The target is an ArsR family transcriptional regulator from Nocardioidaceae.

Target sequence: MAYEALDCIGDPTRREILTLLRGGERSVRELTDELPVSQPAVSQHLKVLRGAGLVSSRTEGTRNLYRVDLDGLAGVRAWVDQFWDDALDSFVRYTEEKS

Starting minibinder: MMSFEEILELFRNGSMEEKMEFFKELVRNGEVGELKEMIRKAAESGDPEDREYLREFKEGLKMLYFILKGYPEAAEILEELIEELEEALQ

A model of the two together, with the target as the first chain:
């Protein structure tokens, strides 16, 4: 689950979608207005993100509003935090020695 | 350190987890400077294929940056490497 979500956000368009959705819920049209890809491509990216548990949607009238899925993001963050625990000291030493 | 060709293959075909492991080991082993030199040498070759590989590598580092930007020490090193690639690709 967390590994699939990491690969999902390797795509630069999907990263930008997540960045836009951090600013609030958006429809497919609203996302498309901010992205250099077609609306069908945005819809396909949203399907992939939803399947990976990184976004969810709700219906408002005739449109779907998408948002980040806080549980999905927390899972990825927990995995990255644990991954990072092993390396933190060496990275701190590197940056301190550089400065 | 992995050879330059192995690094490029990793960033083309590897999972995000494999790229993160590479980055962790690069810093643990004190090899950031060695990687910068490999980047400079590849850019100086003038080979269009090597330059395309460097562009793909830069995109991979940007992916790592997105995941790791909440960790200032990692973000700083990734910014440094991305800047090296941008200068090399001018």
């Amino acid at each position: 689950m967390a590994y699939e979500a990491l690969d999902c956000i390797g795509d630069p368009t999907r990263r930008e979608i997540l960045t836009l959705l951090r600013g609030g819920e958006r429809s497919v049209r609203e996302l498309t207005d901010e992205l250099p890809v077609s609306q069908p491509a945005v819809s396909q990216h949203l399907k992939v993100l939803r399947g990976a548990g990184l976004v969810s949607s709700r219906t408002e009238g005739t449109r779907n509003l998408y948002r980040v899925d806080l549980d999905g993001l927390a899972g990825v963050r927990a995995w990255v935090d644990q991954f990072w625990d092993d390396a933190l000291d060496s990275f701190v030493r590197y940056t301190e020695e550089k400065s | 350190m992995m050879s330059f060709e192995e690094i490029l293959e990793l960033f083309r075909n590897g999972s995000m987890e494999e790229k993160m492991e590479f980055f962790k080991e690069l810093v643990r082993n004190g090899e950031v400077g060695e990687l910068k030199e490999m980047i400079r040498k590849a850019a100086e070759s003038g080979d269009p294929e090597d330059r395309e590989y460097l562009r793909e590598f830069k995109e991979g580092l940007k992916m790592l940056y997105f995941i790791l930007k909440g960790y200032p020490e990692a973000a700083e090193i990734l910014e440094e490497l991305i800047e090296e690639l941008e200068e090399a690709l001018q």

All structures here are computed, as is every verdict on whether a change helps or hurts binding; nothing is measured.

## Round 1

The binder's Lys24→Met, in helix 2, increases predicted affinity and becomes the baseline. The starting design has no reliable placement on the target, but Met24 settles against the target's Phe83 and Phe91. A flexible, nonpolar side chain plausibly suits these aromatic rings.

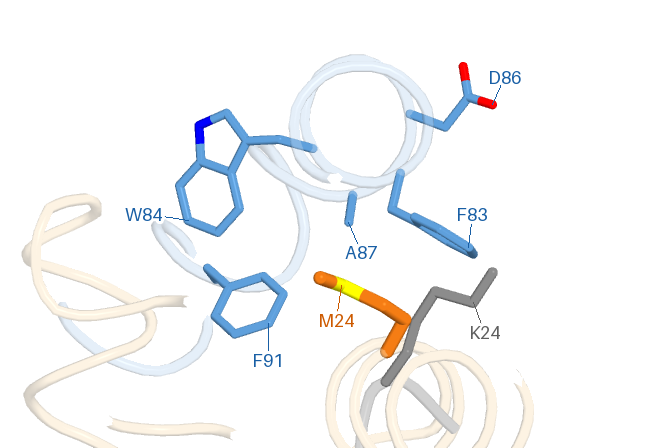
Lys24→Met near the target's Phe83, Trp84 and Phe91, with the old side chain gray, the new one orange and target residues blue. Each close-up shows one of several predicted models, with close polar atoms joined by dashes; a bond that most other predictions lack is treated as absent in the text.

## Round 2

Arg28→Leu, also in helix 2, scores far below the baseline and is dropped. Arg28 makes a backbone-mediated hydrogen bond with the target's Arg93, and with leucine the binding mode becomes uncertain. Since leucine has the same backbone, that bond alone may not explain the loss.

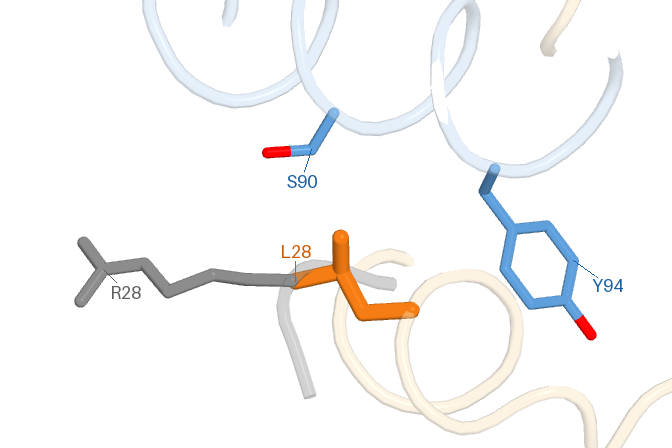
Arg28→Leu beside the target's Ser90 and Tyr94.

## Round 3

With Phe66→Arg in helix 4, the modelled interaction gets much weaker, so the baseline stands. Phe66 rests against the target's Ile9, Arg15 and Leu18, whereas the variant finds no dependable position. Arginine gives up a broad nonpolar ring and would bring positive charge close to Arg15.

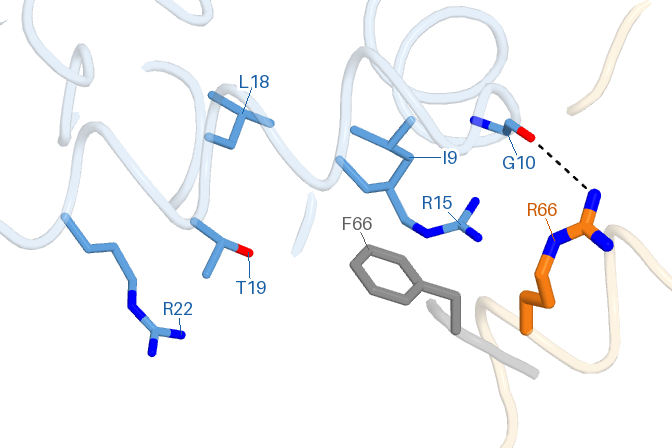
Phe66→Arg among the target's Ile9, Arg15 and Leu18.

## Round 4

Lys36→Phe, Glu59→Lys and Tyr71→Met together are computed to be highly unfavorable and are discarded. The complex is no longer well defined.

In the baseline, Lys36 only grazes the target's Tyr94, while Glu59 forms a salt bridge with its Arg15. The binder's loop residue Tyr71 hydrogen-bonds to the target's Arg77 and Asp81 and lies against Arg77, Val80 and Trp84. Reversing the charge at 59 and losing the hydroxyl at 71 are both plausible costs.

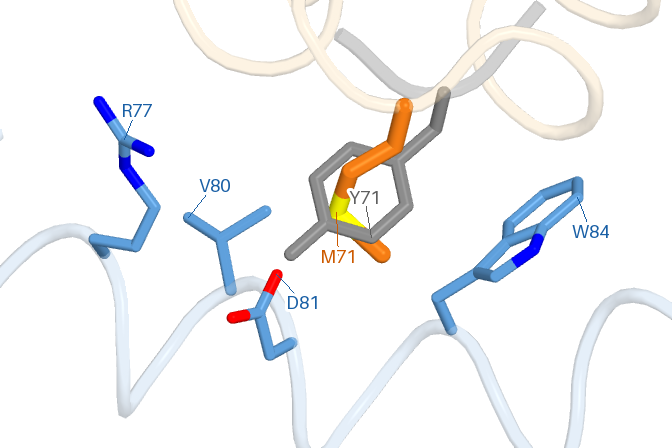
Tyr71→Met near the target's Arg77, Val80, Asp81 and Trp84.

## Round 5

Predicted affinity decreases sharply with Val32→Thr and Met63→Glu, and neither is kept. Val32, in helix 3, contacts the target's Tyr94, and Met63, in helix 4, leans on its Gly10 and Arg15. Both replacements put polar groups into packing positions, which may be why the binder loses its clear placement.

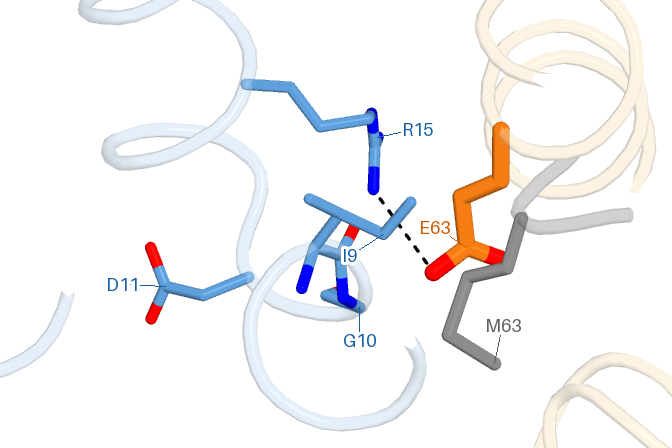
Met63→Glu beside the target's Gly10, Asp11 and Arg15.

## Round 6

Phe66→Gln is predicted to bind far more weakly and is set aside. No convincing complex forms. Glutamine is neutral, so charge repulsion cannot be the whole story at this position: the ring's fit against the target's Ile9, Arg15 and Leu18 seems to matter.

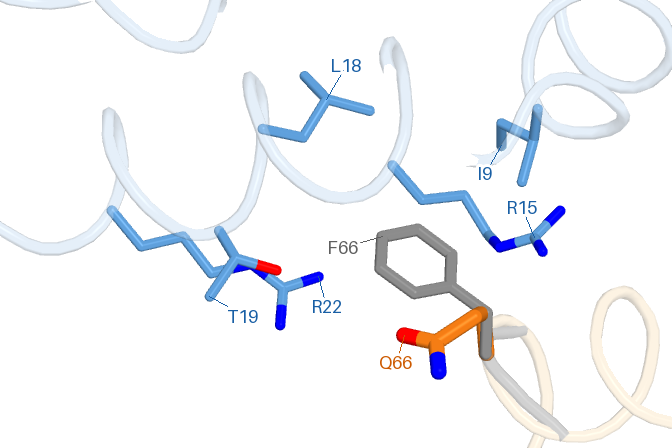
Phe66→Gln laid onto the earlier pose, near the target's Ile9, Arg15 and Leu18.

## Round 7

Phe66→Met scores far below the baseline, which keeps its phenylalanine. Methionine preserves the nonpolar character, yet its complex is also uncertain. The target's patch around Ile9 and Leu18 appears to need the size or flat shape of the ring as well.

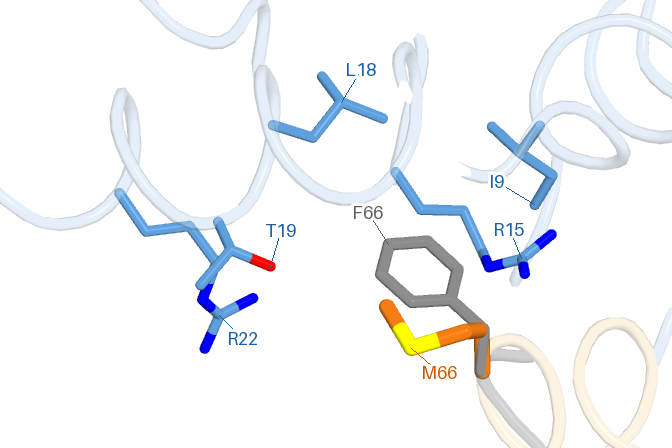
Phe66→Met facing the target's Ile9, Arg15 and Leu18.

## Round 8

Combining Phe66→Ser, Leu68→Ile and Glu80→Leu makes the modelled interaction much weaker, and all are rejected. The binder has no settled position.

Leu68 only brushes the target's Val80, but the binder's Glu80, in helix 5, hydrogen-bonds to the target's Tyr94 and pairs with its Lys98. Leucine can do neither. Losing the Phe66 ring could be enough by itself, though this round cannot separate the effects.

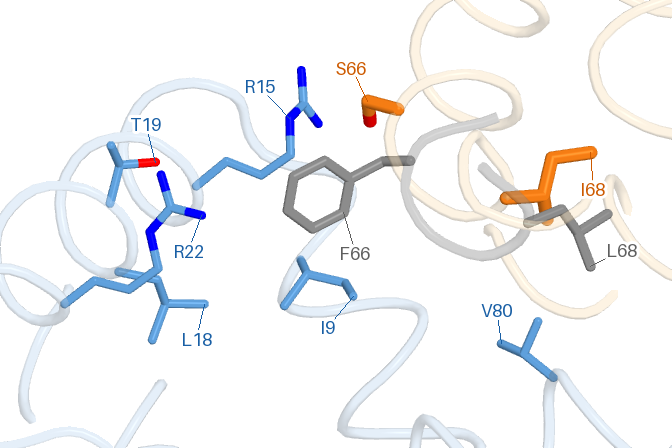
Phe66→Ser and Leu68→Ile, with the target's Ile9, Arg15, Leu18 and Val80.

## Round 9

Met63→Ala is computed to be favorable and joins the baseline. Where methionine presses on the target's Gly10 and Arg15, alanine makes only light contact with these and Ile9. Elsewhere, the binder's Glu73 gains contact with the target's Thr95. A small side chain may let helix 4 sit more comfortably, which would also fit the poor showing of the round 5 variant containing glutamate here.

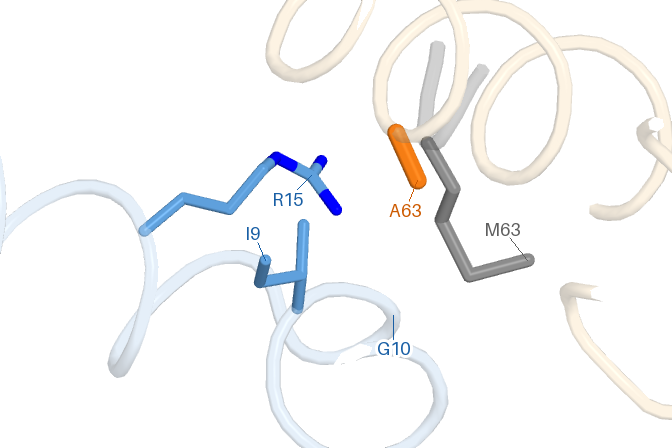
Met63→Ala opposite the target's Ile9, Gly10 and Arg15.

## Round 10

Predicted affinity increases with Leu68→Met, Tyr71→Lys and Glu73→Arg, and the set carries forward.

Met68 packs against the target's Val80 and Trp84, where leucine just reached Val80. Like tyrosine, Lys71 lies along those same residues, but it also forms salt bridges with the target's Asp81 and Asp86, touches Asp89 and hydrogen-bonds to the Trp84 backbone. A long, positively charged side chain seems well matched to this acidic stretch.

Position 73 trades the target's Phe91 and Thr95 for Asp89 and Arg93, keeping Val92. The whole binder shifts too: its Phe23 and Val27 move onto the target's Trp84, and helix 2 lets go of Phe91. No single change can take the credit.

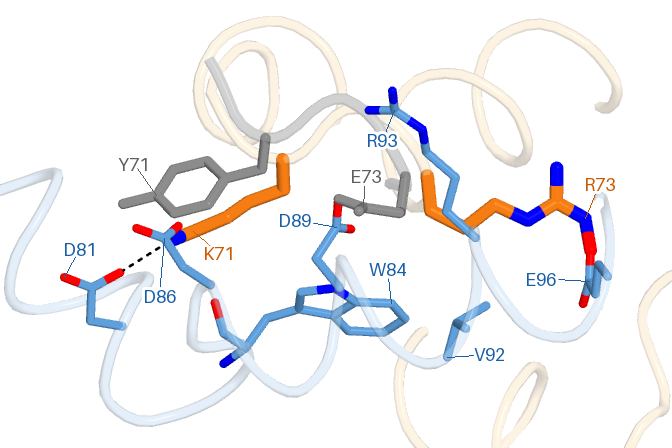
Tyr71→Lys and Glu73→Arg near the target's Asp81, Trp84, Asp86 and Asp89.

## Round 11

The variant with Glu17→Val and Lys69→Leu scores far below the baseline and is not retained. Glu17 lies against the target's Trp79 and Phe83, while valine contacts Tyr3, Leu6 and Trp79. Leu69 removes a positive charge near the target's Arg22 and makes a backbone hydrogen bond with Arg77.

That sounds harmless, but the binder moves. Its Met20 leaves the target's Trp79 and Phe83 for Leu6, its Ile67 loses Trp79, and its Lys62 approaches the like-charged Arg15. This rearrangement may outweigh any local gain.

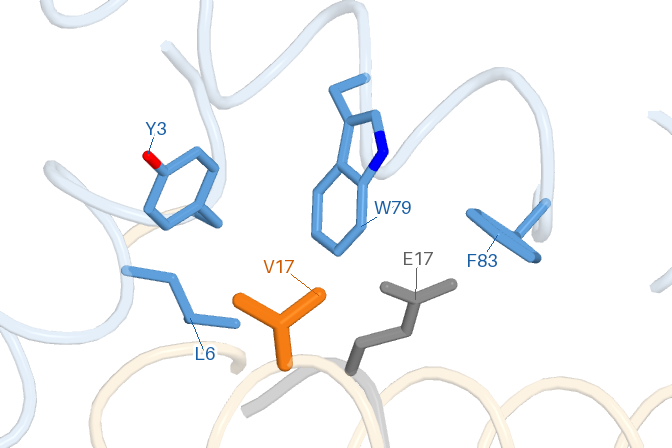
Glu17→Val among the target's Tyr3, Leu6, Trp79 and Phe83.

## Round 12

Phe66→Gln, Pro72→Val and Arg73→Ser are predicted to bind much more weakly as a group, leaving the baseline unchanged. The binding mode becomes unclear. In helix 5, Pro72 hardly meets the target's Asp89, while Arg73 contacts Asp89, Val92 and Arg93. Serine has far less reach, but Phe66→Gln, already costly alone, is the likelier cause.

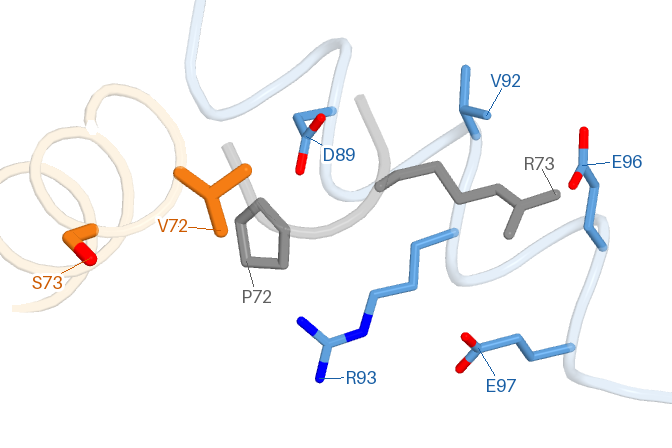
Arg73→Ser and Pro72→Val laid onto the earlier pose, near the target's Asp89, Val92 and Arg93.

## Round 13

Pairing Phe66→Leu with Pro72→Val is computed to be strongly unfavorable, and the pair is dropped. Again, no reliable complex emerges. Leucine may be too small to cover the target's Ile9, Arg15 and Leu18 as the ring does, although replacing the proline at the start of helix 5 could contribute.

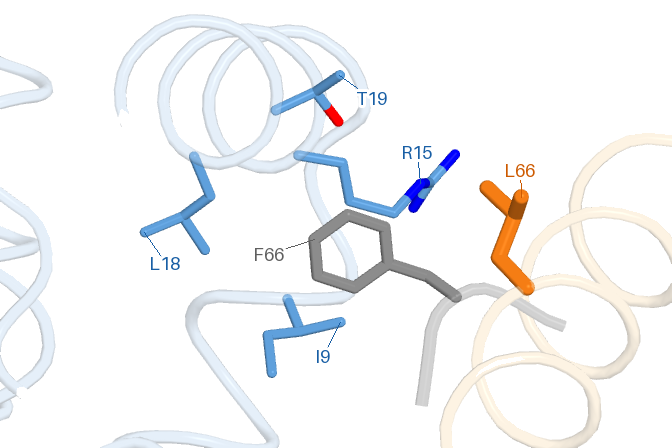
Phe66→Leu laid onto the earlier pose, beside the target's Ile9, Arg15 and Leu18.

## Round 14

With Glu17→Leu, Glu21→His and Met24→Lys, all in helix 2, the modelled interaction gets stronger, giving a new baseline.

Leu17 keeps the target's Trp79 and swaps Phe83 for Tyr3. His21 packs against Phe83, which glutamate only skimmed. Lys24 still lies on Phe83, exchanges Trp84 for Leu88 and adds a hydrogen bond to the Phe83 backbone. Meanwhile, the binder's Met16 engages the target's Asp7 and its Met20 reaches Leu6, although Ile67 loses Val76, Trp79 and Val80.

Replacing the glutamates plausibly suits this aromatic surface. Lysine's return undoes round 1, suggesting that the preference at 24 depends on the neighbors and the binder's position.

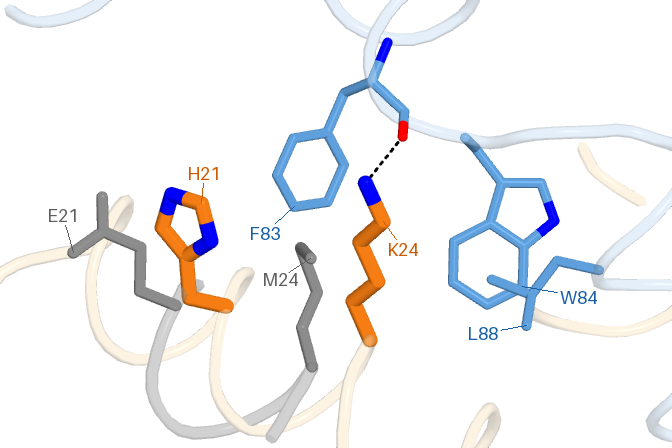
Met24→Lys and Glu21→His near the target's Phe83, Trp84 and Leu88.

## Round 15

Ile67→Met and Met68→Gly bring a large decrease in predicted affinity, so both are discarded. In the baseline, Ile67 touches the target's Leu6 and Ile9, and Met68 covers its Trp84. Glycine removes that side chain and tends to loosen helices, which could explain why the variant cannot be placed with confidence.

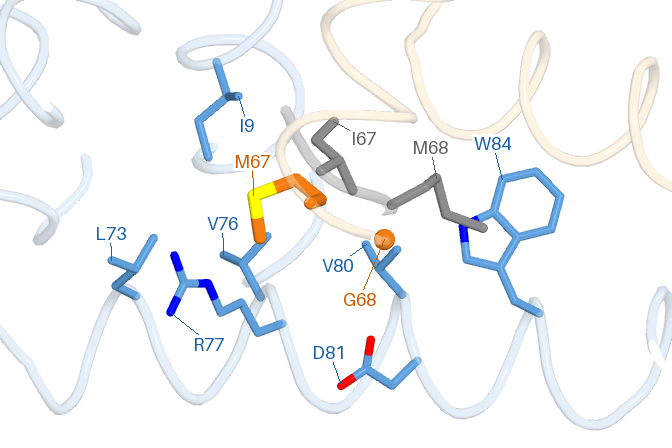
Ile67→Met and Met68→Gly with the target's Ile9, Val80 and Trp84.

## Round 16

Met16→Arg, in helix 2, scores far below the baseline and is rejected. Met16 nestles against the target's Leu6, Asp7 and Gly10, with a backbone hydrogen bond to Asp7. Arginine might seem a natural partner for the aspartate, but no clear complex results. Close nonpolar packing probably matters more here than charge pairing.

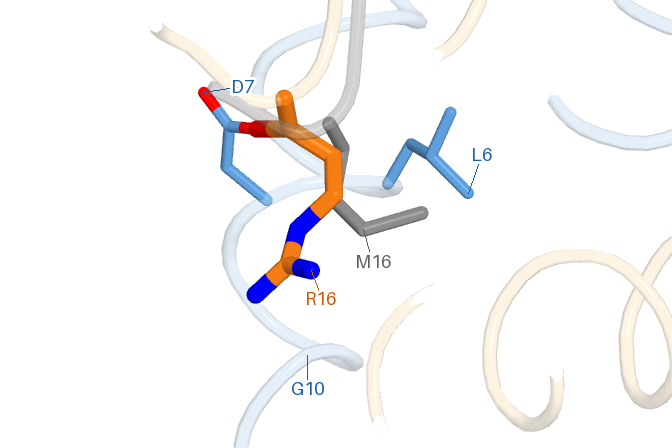
Met16→Arg beside the target's Leu6, Asp7 and Gly10.

## Round 17

The design with Gly33→Glu and Arg73→Glu is predicted to bind more tightly and becomes the baseline. Position 33 has no lasting target contact before or after, though glutamate may steady helix 3. Arg73 contacts the target's Asp89 and Val92 and pairs with Glu96, whereas Glu73 merely grazes Trp84.

These local contacts do not explain the gain, which may come from the accompanying shift of the binder. Its Met20 now reaches the target's Val80, Lys24 hydrogen-bonds to the Asp86 backbone, and Ala63 packs on Arg15.

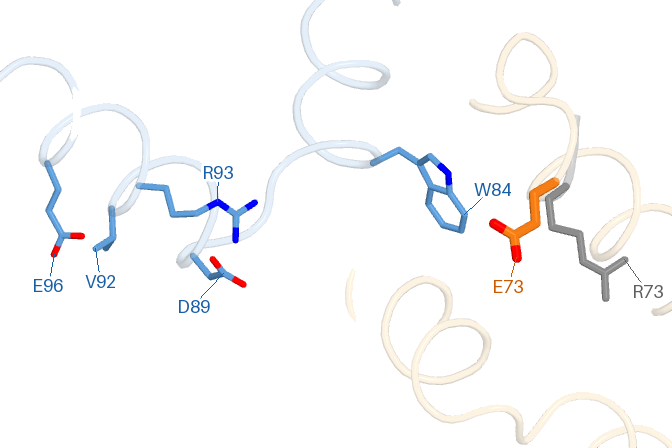
Arg73→Glu with the target's Trp84, Asp89, Val92 and Glu96.

## Round 18

Leu17→Ala with His21→Asp makes the modelled interaction much weaker, and neither is adopted. Alanine keeps the target's Tyr3 but loses Trp79, and aspartate scarcely reaches the Phe83 that histidine covers. The binder's Lys24 gains a salt bridge with the target's Asp86 but loses Trp84 and its bond to the Phe83 backbone, while Met20 loses Val80. The shorter side chains seem to leave the aromatic surface poorly covered.

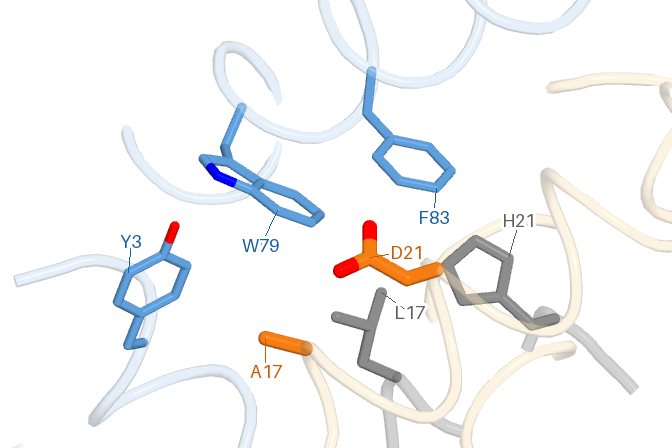
Leu17→Ala and His21→Asp facing the target's Tyr3, Trp79 and Phe83.

## What the target wants

The best design is the one from round 17, which scores far above the start and has a confidently predicted interface.

Final minibinder: MMSFEEILELFRNGSMLEKMHFFKELVRNGEVEELKEMIRKAAESGDPEDREYLREFKEGLKALYFIMKGKPEAAEILEELIEELEEALQ

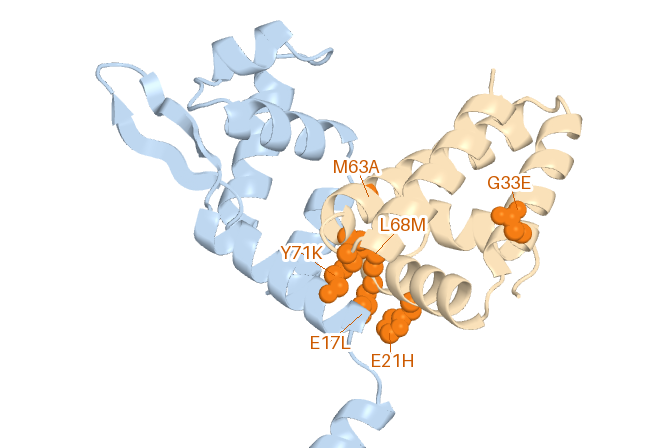
The final complex, with the target pale blue, the binder pale orange and side chains that differ from the start as orange spheres.

The predictions favor a mostly nonpolar face built from binder helices 2 and 4. The clearest requirement is Phe66, against the target's Ile9, Arg15 and Leu18: every variant replacing it fares far worse. Nearby, small Ala63 is favored over methionine, Glu59 pairs with the target's Arg15, and Ile67 contacts its Ile9 and Val80.

On helix 2, the predictions favor Met16 over arginine against the target's Leu6, Asp7 and Gly10. Leu17, Met20 and His21 supply the bulk to cover its Tyr3, Trp79 and Phe83, with Met68 joining from helix 4. The binder's Phe23, Val27 and Ala74 gather around the target's Trp84.

Long side chains with charged tips appear to suit the edge. Lys24 packs on the target's Phe83 and Trp84 while hydrogen-bonding to its backbone, and Lys71 lies along Trp84 and pairs with Asp85. Both arrive with other changes, so their individual worth is less certain.

The predictions argue against replacing Phe66 or putting arginine at 16 and, more tentatively, against shrinking 17, 21 or 68 or reversing the charge at 59. They do not favor adding salt bridges at the expense of packing on the target's aromatic residues.